# Mutating a minibinder against SecB

The target was preprotein translocase subunit SecB from Candidatus Methanomassiliicoccus intestinalis.

Target sequence: MANQIQRVEISAIEAKRFAKRGETVTNVRIDHNSTVTQVSKVSPNKVNVDFRFAVNYSGIGFIVMEGSVLLEDEENILGDKWIANGALPKEEAATVHNSVVSYCVPIAMFLTRDLHLPSPVPLPHINVQENKPPQMPPRSSIGPEFA

Starting binder sequence: QNEEEFLEFFKKLENILKNFFANTDFENEEEMEEVLRRLMALIYEVIVWQYEEEGYHLSDEEIEYIYKSLDKVRKRVLRRLRKKKQ

Co-folded model of the target and the binder:
């Protein structure tokens, strides 16, 4: 039975764009990174897992989120495995990674809009034809309403 | 065109959102549904603005496809969350 994530919490967010607005931003390499930085016993059946989530934009910016995950540890083994190996077991590490990414990515998407960085979830390529310069619509406050 | 890539993108987004909402506490279903609606609208804005910043002029048909695809994602996420409450 897979260990349950009981809570994901963010404690710090840092996001920055280095490139000046107006510089061409094409072919930006985007890398996601999720790292477990500490595992601590909370009780015999729960561990706290500290994480750092980062999105790096090849020299033009970054988004970093730090926080913690409360993870079930019914067999009371994950803290000891962290001490012994500096790592969670493979399956539990994947569970934490997927939960951290799923929690942080939507938040990062909102930050990328205001910082004019590409979405952390890469958009599909559209076949490019030479077009007139883009005419950006005025920002509407909300966008279309969904039912 | 790139329909297969769009289907993969929306499927990835759907899985991300299902997990996001599974890890978030809401006072009631009405609040959860409102947050989901607002999140879909903001994600729509991010997608459309990024294509336009990259120089793509999206046709009305492409815009409607994106909207309808996100609406399907919203419905699937909502359906999953309602099952978990039973």
């Amino acid at each position: 039975m897979a260990n349950q994530i009981q809570r994901v919490e963010i404690s710090a967010i840092e996001a920055k764009r280095f490139a000046k607005r107006g510089e061409t931003v094409t072919n930006v390499r985007i890398d996601h990174n999720s790292t477990v930085t500490q595992v601590s016993k909370v009780s015999p059946n729960k561990v706290n897992v500290d994480f750092r989530f980062a999105v790096n934009y090849s020299g033009i910016g970054f988004i970093v989120m730090e926080g913690s995950v409360l993870l079930e540890d019914e067999e009371n083994i994950l803290g000891d495995k962290w001490i012994a190996n500096g790592a969670l077991p493979k399956e539990e590490a994947a569970t934490v990674h997927n939960s951290v990414v799923s929690y942080c990515v939507p938040i990062a998407m909102f930050l990328t809009r205001d910082l004019h960085l590409p979405s952390p979830v890469p958009l599909p390529h559209i076949n490019v034809q030479e077009n007139k310069p883009p005419q950006m619509p005025p920002r509407s406050s909300i966008g279309p309403e969904f039912a | 065109q790139n329909e297969e890539e769009f289907l993969e993108f929306f499927k990835k987004l759907e899985n991300i959102l299902k997990n996001f909402f599974a890890n978030t506490d809401f006072e009631n279903e009405e609040e959860m549904e409102e947050v989901l609606r607002r999140l879909m609208a903001l994600i729509y804005e991010v997608i459309v603005w990024q294509y336009e910043e990259e120089g793509y002029h999206l046709s009305d048909e492409e815009i409607e496809y994106i909207y309808k695809s996100l609406d399907k994602v919203r419905k699937r996420v909502l359906r999953r969350l309602r099952k978990k409450k039973q």

All structures were computed, and each outcome came from comparing predicted interfaces rather than from measurement.

## Binder helices facing target residues 102 to 116

The first mutant changed isoleucine 16 to phenylalanine in helix 1 and leucine 42 to glutamate in helix 2. Given these mutations, binding was expected to diminish, and the starting design remained the incumbent, the best so far. Ile16 had rested on the target's Ser102, Val105 and Pro106, and Leu42 on its Phe110. The mutant could not be placed reliably, perhaps because this largely nonpolar surface tolerated the bulk or the negative charge poorly.

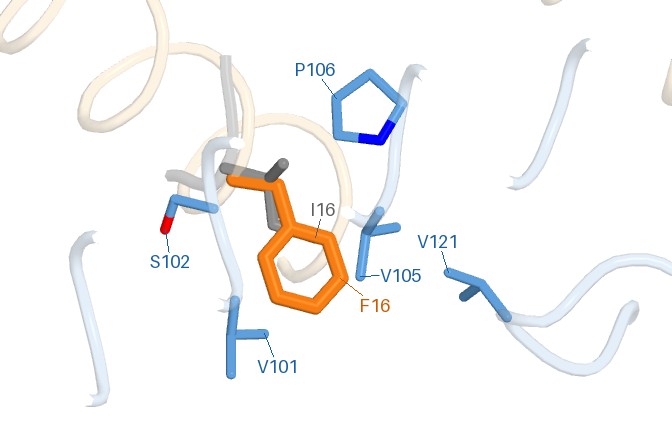
Isoleucine 16 to phenylalanine near target Ser102, Val105 and Pro106, with the old side chain gray, the new orange and target residues blue. Each close-up shows one of several predicted models, with close polar atoms joined by dashes; only those that persist from model to model count as bonds in the text.

With lysine 12 to alanine and glutamate 45 to leucine, affinity was estimated to be lower than the incumbent's. Lys12 had only grazed target Val121, whereas Glu45 had formed a salt bridge with target Arg113. No dependable structure emerged, but losing that charge pair seemed the likelier cause.

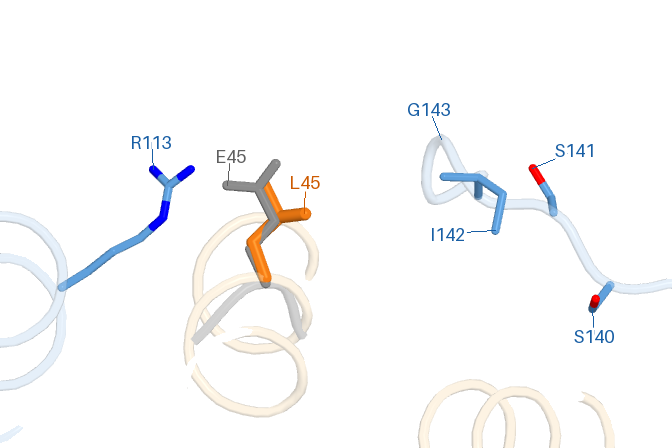
Glutamate 45 to leucine near target Arg113.

The complex bearing phenylalanine 6 to tryptophan, asparagine 19 to aspartate, glutamate 45 to methionine and leucine 70 to asparagine was predicted to be looser. The original residues had contacted target Pro124, Ser102, Arg113 and Phe146, respectively. The new contacts were uncertain, and although the salt bridge was again removed, any of the four mutations could have contributed.

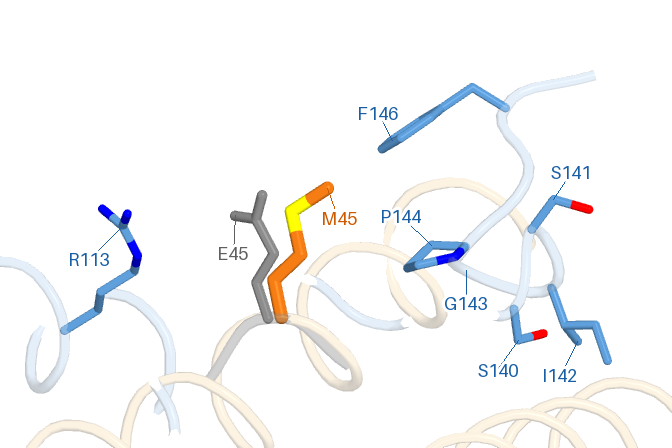
Glutamate 45 to methionine near target Arg113 and Ile142.

The predicted effect of glutamate 52 to alanine with glutamate 53 to tyrosine was roughly neutral, so the incumbent stayed. Glu52 had little contact to lose. Glu53 had hydrogen-bonded to target His116, which the tyrosine merely brushed. A new bond from binder Gln50 to the backbone of target Leu117 may have compensated.

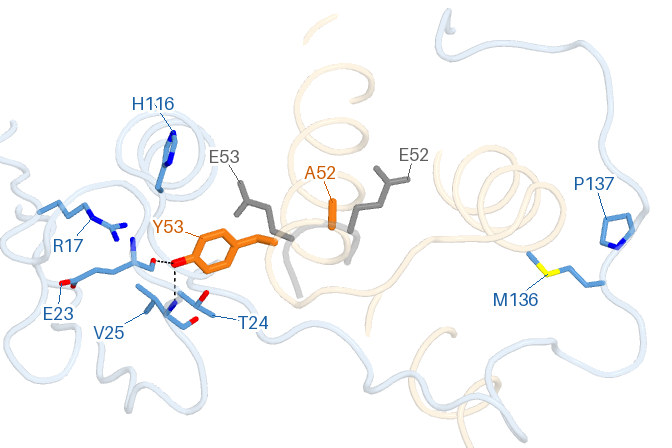
Glutamate 52 to alanine and glutamate 53 to tyrosine near target His116 and Pro137.

## The target's helix and its proline-rich loop

Given phenylalanine 9 to methionine and tyrosine 51 to isoleucine, binding was expected to be greatly diminished. Phe9 had lain along target residues Val121 to Pro124. Tyr51 had touched the target's Leu123 and Ile126 and hydrogen-bonded to its Pro124 backbone. The mutant found no convincing position, suggesting that this loop needed the broad rings, the hydrogen bond or both.

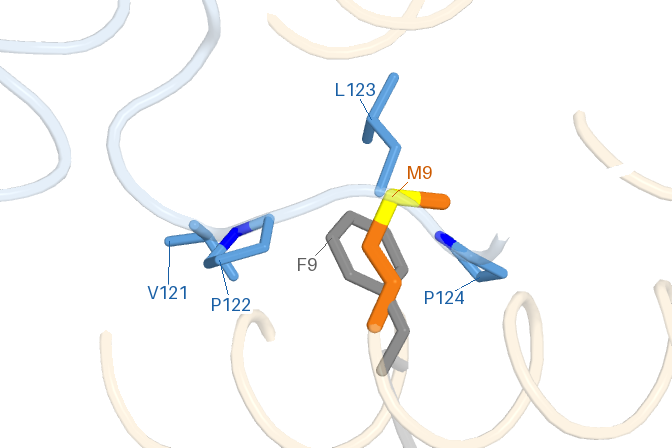
Phenylalanine 9 to methionine, overlaid on the earlier design's pose, beside target Val121 to Pro124.

For leucine 42 to arginine with isoleucine 43 to methionine, estimated affinity was higher, and this mutant became the incumbent. Ile43 had touched only Met109 on the target, whereas the longer, flexible methionine also reached Pro106 and Phe110. Arg42 kept the contact with target Phe110, although its positive charge lay near target Arg113. Broader packing plausibly outweighed that repulsion.

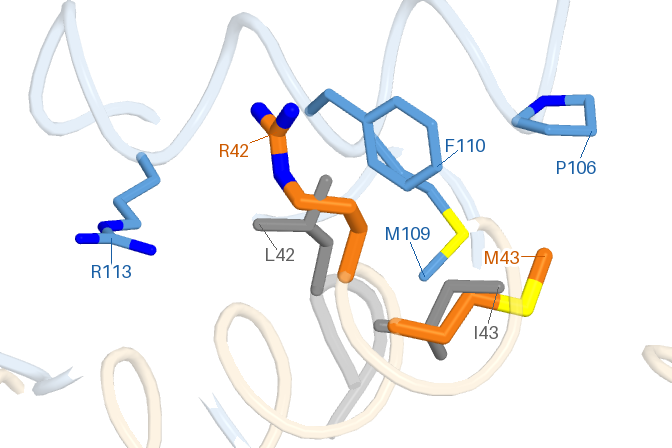
Leucine 42 to arginine and isoleucine 43 to methionine near target Pro106, Met109, Phe110 and Arg113.

With glutamine 50 to arginine and arginine 74 to leucine, the complex was predicted to be far looser. Gln50 had sat against the target's Pro118 and Leu123 and bonded to its Ser119 backbone, while Arg74, in helix 3, had bonded to the backbone of target Ala147. The new arrangement was unresolved, but a leucine side chain cannot hydrogen-bond, and arginine may have fitted poorly at position 50.

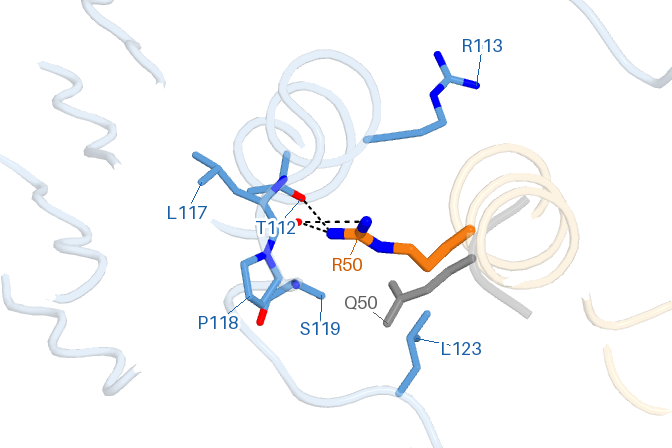
Glutamine 50 to arginine near target Pro118, Ser119 and Leu123.

Phenylalanine 9 to tyrosine, glutamine 50 to tyrosine, histidine 57 to phenylalanine and leucine 58 to isoleucine together had an unfavorable computed effect. Tyr9 kept the old ring's partners, and Tyr50 added hydrogen bonds to target Thr112, Arg113 and Leu117. In the binder's loop, Phe57 and Ile58 traded faint contacts for target Gln129 and Arg139. Binder Val46 lost target Met109, but otherwise the contacts did little to explain the decline.

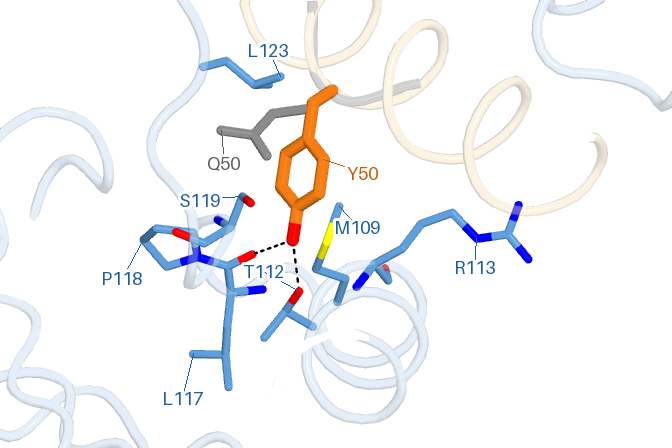
Glutamine 50 to tyrosine near target Thr112, Arg113 and Leu117.

## The ends of helix 1 and the face of helix 2

Given phenylalanine 6 to tyrosine, asparagine 23 to serine, leucine 58 to valine and arginine 74 to leucine, much weaker binding was expected. Phe6 had covered target Pro124 and Ile126, Asn23 had bonded to target Ser99, and Leu58 had made little contact. No trustworthy placement emerged. This was another large decline involving Leu74, which cast suspicion on it without isolating it.

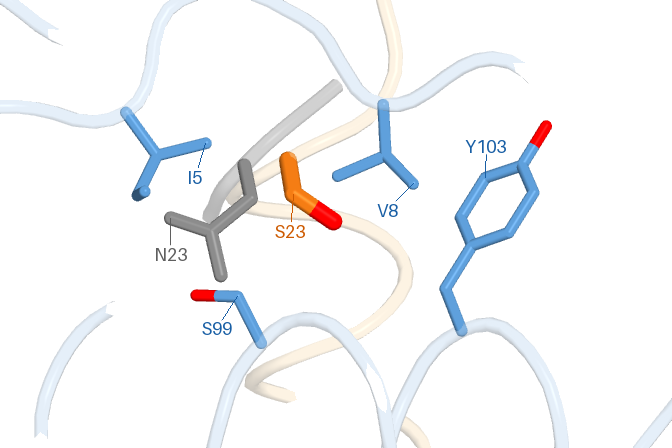
Asparagine 23 to serine near target Ile5 and Ser99.

The mutant with phenylalanine 6 to methionine and tryptophan 49 to glutamine had higher estimated affinity and became the incumbent. Met6 kept target Pro124 but lost Ile126. Trp49 had leaned on target Arg113 and His116, whereas glutamine hydrogen-bonded to both. An amide may have suited that polar patch better than a large ring, although the two mutations were not tested apart.

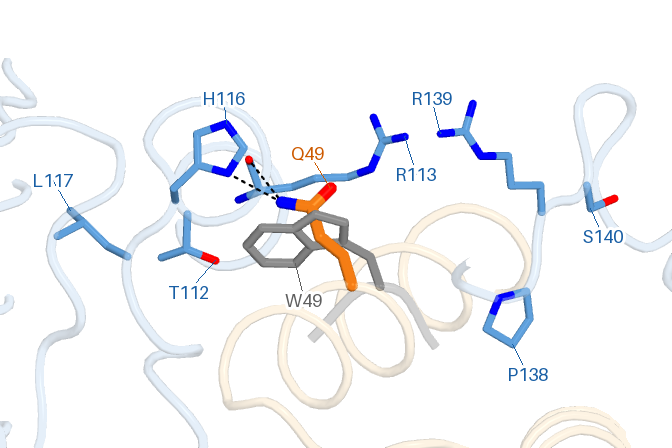
Tryptophan 49 to glutamine near target Arg113 and His116.

The complex carrying methionine 43 to valine, valine 46 to threonine, tyrosine 67 to phenylalanine and leucine 70 to tyrosine was predicted to be much looser. Met43 and Val46 had shared target Met109, while Tyr67 and Leu70 had shared target Phe146. With no reliable structure, shorter reach at 43, polarity at 46, a lost hydroxyl at 67 and crowding at 70 all remained possible causes.

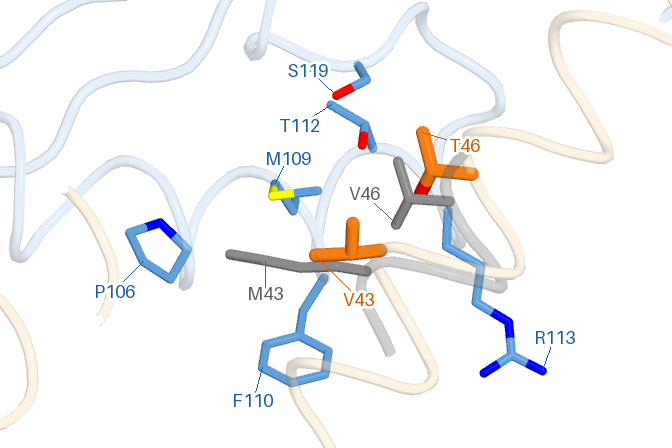
Methionine 43 to valine and valine 46 to threonine near target Met109 and Phe110.

Asparagine 23 to leucine with threonine 24 to asparagine had a favorable predicted effect, and both were carried forward. Leu23 exchanged a hydrogen bond to target Ser99 for packing against the target's Ile5, Val8, Ser99 and Tyr103. This mostly hydrophobic cluster probably suited leucine better. Position 24 went from no stable contact to just skimming target Tyr103.

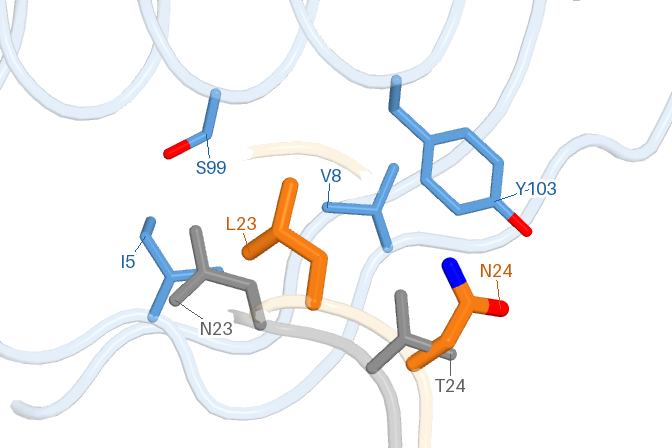
Asparagine 23 to leucine and threonine 24 to asparagine near target Ile5, Val8, Ser99 and Tyr103.

## Along the target's loop and tail

Given arginine 37 to asparagine, glutamine 50 to alanine, tyrosine 51 to leucine and histidine 57 to aspartate, binding was expected to fall sharply. Arg37 had touched target Phe146 and Ala147, and His57 had touched target Lys132. The mutant's position was uncertain, but neither Ala50 nor Leu51 could reproduce the side-chain hydrogen bonds to the target's loop backbone, a plausible cost.

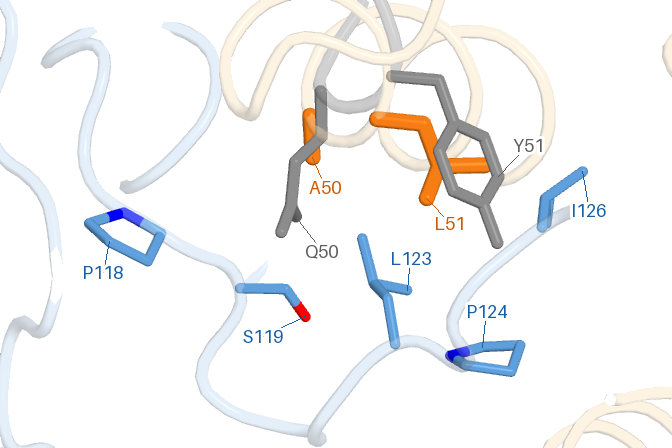
Glutamine 50 to alanine and tyrosine 51 to leucine near target Ser119, Leu123 and Pro124.

With leucine 13 to valine, arginine 37 to lysine, valine 46 to phenylalanine and leucine 70 to methionine, estimated affinity was far below the incumbent's. Leu13 and Val46 had both met target Met109, and the other two had met target Phe146. No credible complex was obtained. A ring at 46 may have been too large for the space against target Met109, Phe110 and Arg113.

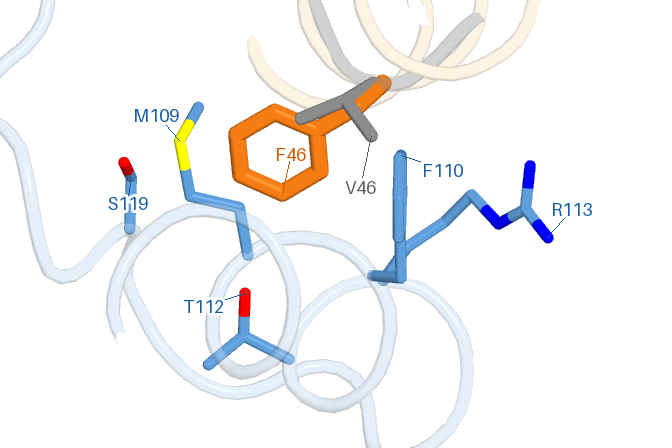
Valine 46 to phenylalanine near target Met109, Phe110 and Arg113.

The complex bearing phenylalanine 9 to tryptophan, phenylalanine 21 to methionine, arginine 37 to asparagine and tyrosine 56 to aspartate was predicted to be tighter, making this mutant the incumbent. Trp9 stayed on the target's loop, reached its Met109 and bonded to the backbone of its Val121 and Pro122. Unlike phenylalanine, tryptophan offers a hydrogen-bond donor as well as a flat surface. Asn37 gained a bond to the backbone of target Phe146, and position 21 remained without stable contact. Asp56 gave up target Ile126 and Val128, which binder Glu62 picked up. No single mutation could be credited.

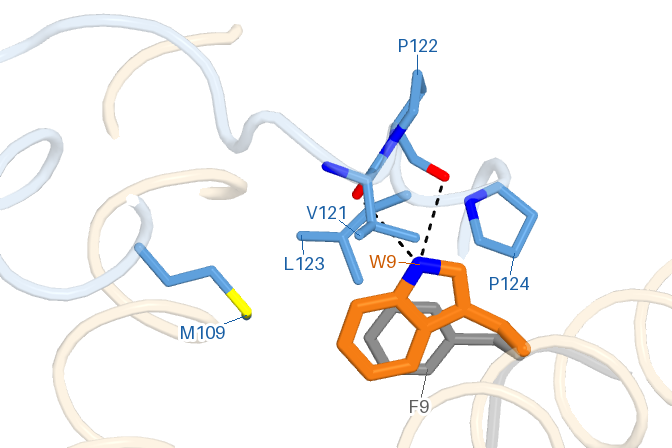
Phenylalanine 9 to tryptophan near target Met109, Val121 and Pro122.

Glutamate 54 to glutamine with serine 59 to threonine had essentially no computed effect and was not kept. Ser59 had only grazed target Val128, and Glu54 and both replacements lacked persistent contact, consistent with mild changes outside the interface.

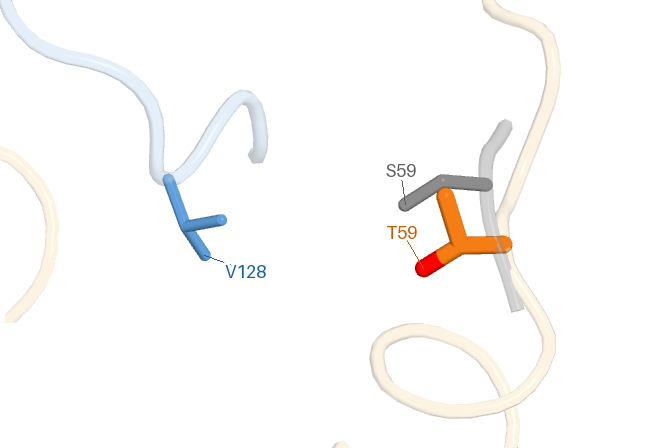
Serine 59 to threonine near target Val128.

## The whole interface

The best design was the mutant that introduced Trp9, Met21, Asn37 and Asp56, having inherited Met6, Leu23, Asn24, Arg42, Met43 and Gln49. It was predicted to bind far better than the start, with a confidently modelled interface.

Final binder sequence: QNEEEMLEWFKKLENILKNFMALNDFENEEEMEEVLNRLMARMYEVIVQQYEEEGDHLSDEEIEYIYKSLDKVRKRVLRRLRKKKQ

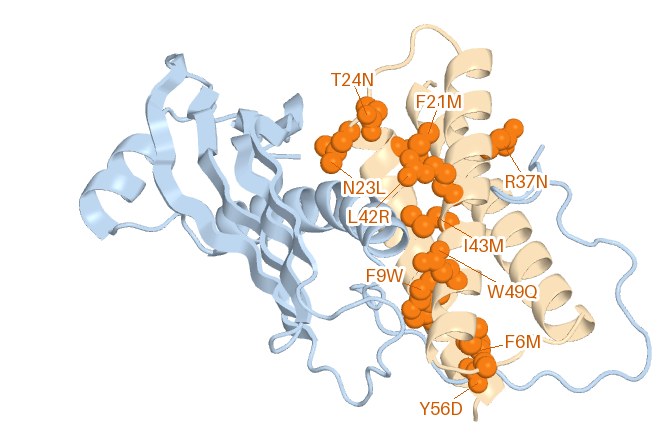
The final complex, with the target pale blue, the binder pale orange and side chains that differ from the start as orange spheres.

Although mutations always came in groups, the predictions favored hydrophobic binder residues against the target's helix: leucine at 13 and 23, methionine at 43 and compact valine at 46. Along the target's loop they favored side chains that both packed and bonded to backbone, namely Trp9, Gln50 and Tyr51. Binder Glu45 and Gln49 supplied polar partners for target Arg113, while binder Asn37, Tyr67, Leu70 and Arg74 held the target's tail around Phe146.

The predictions disfavored combinations that removed the acid at binder position 45, the rings at 9 and 51 or the arginine at 74, replaced the glutamine at 50, or put bulky rings at 16 or 46.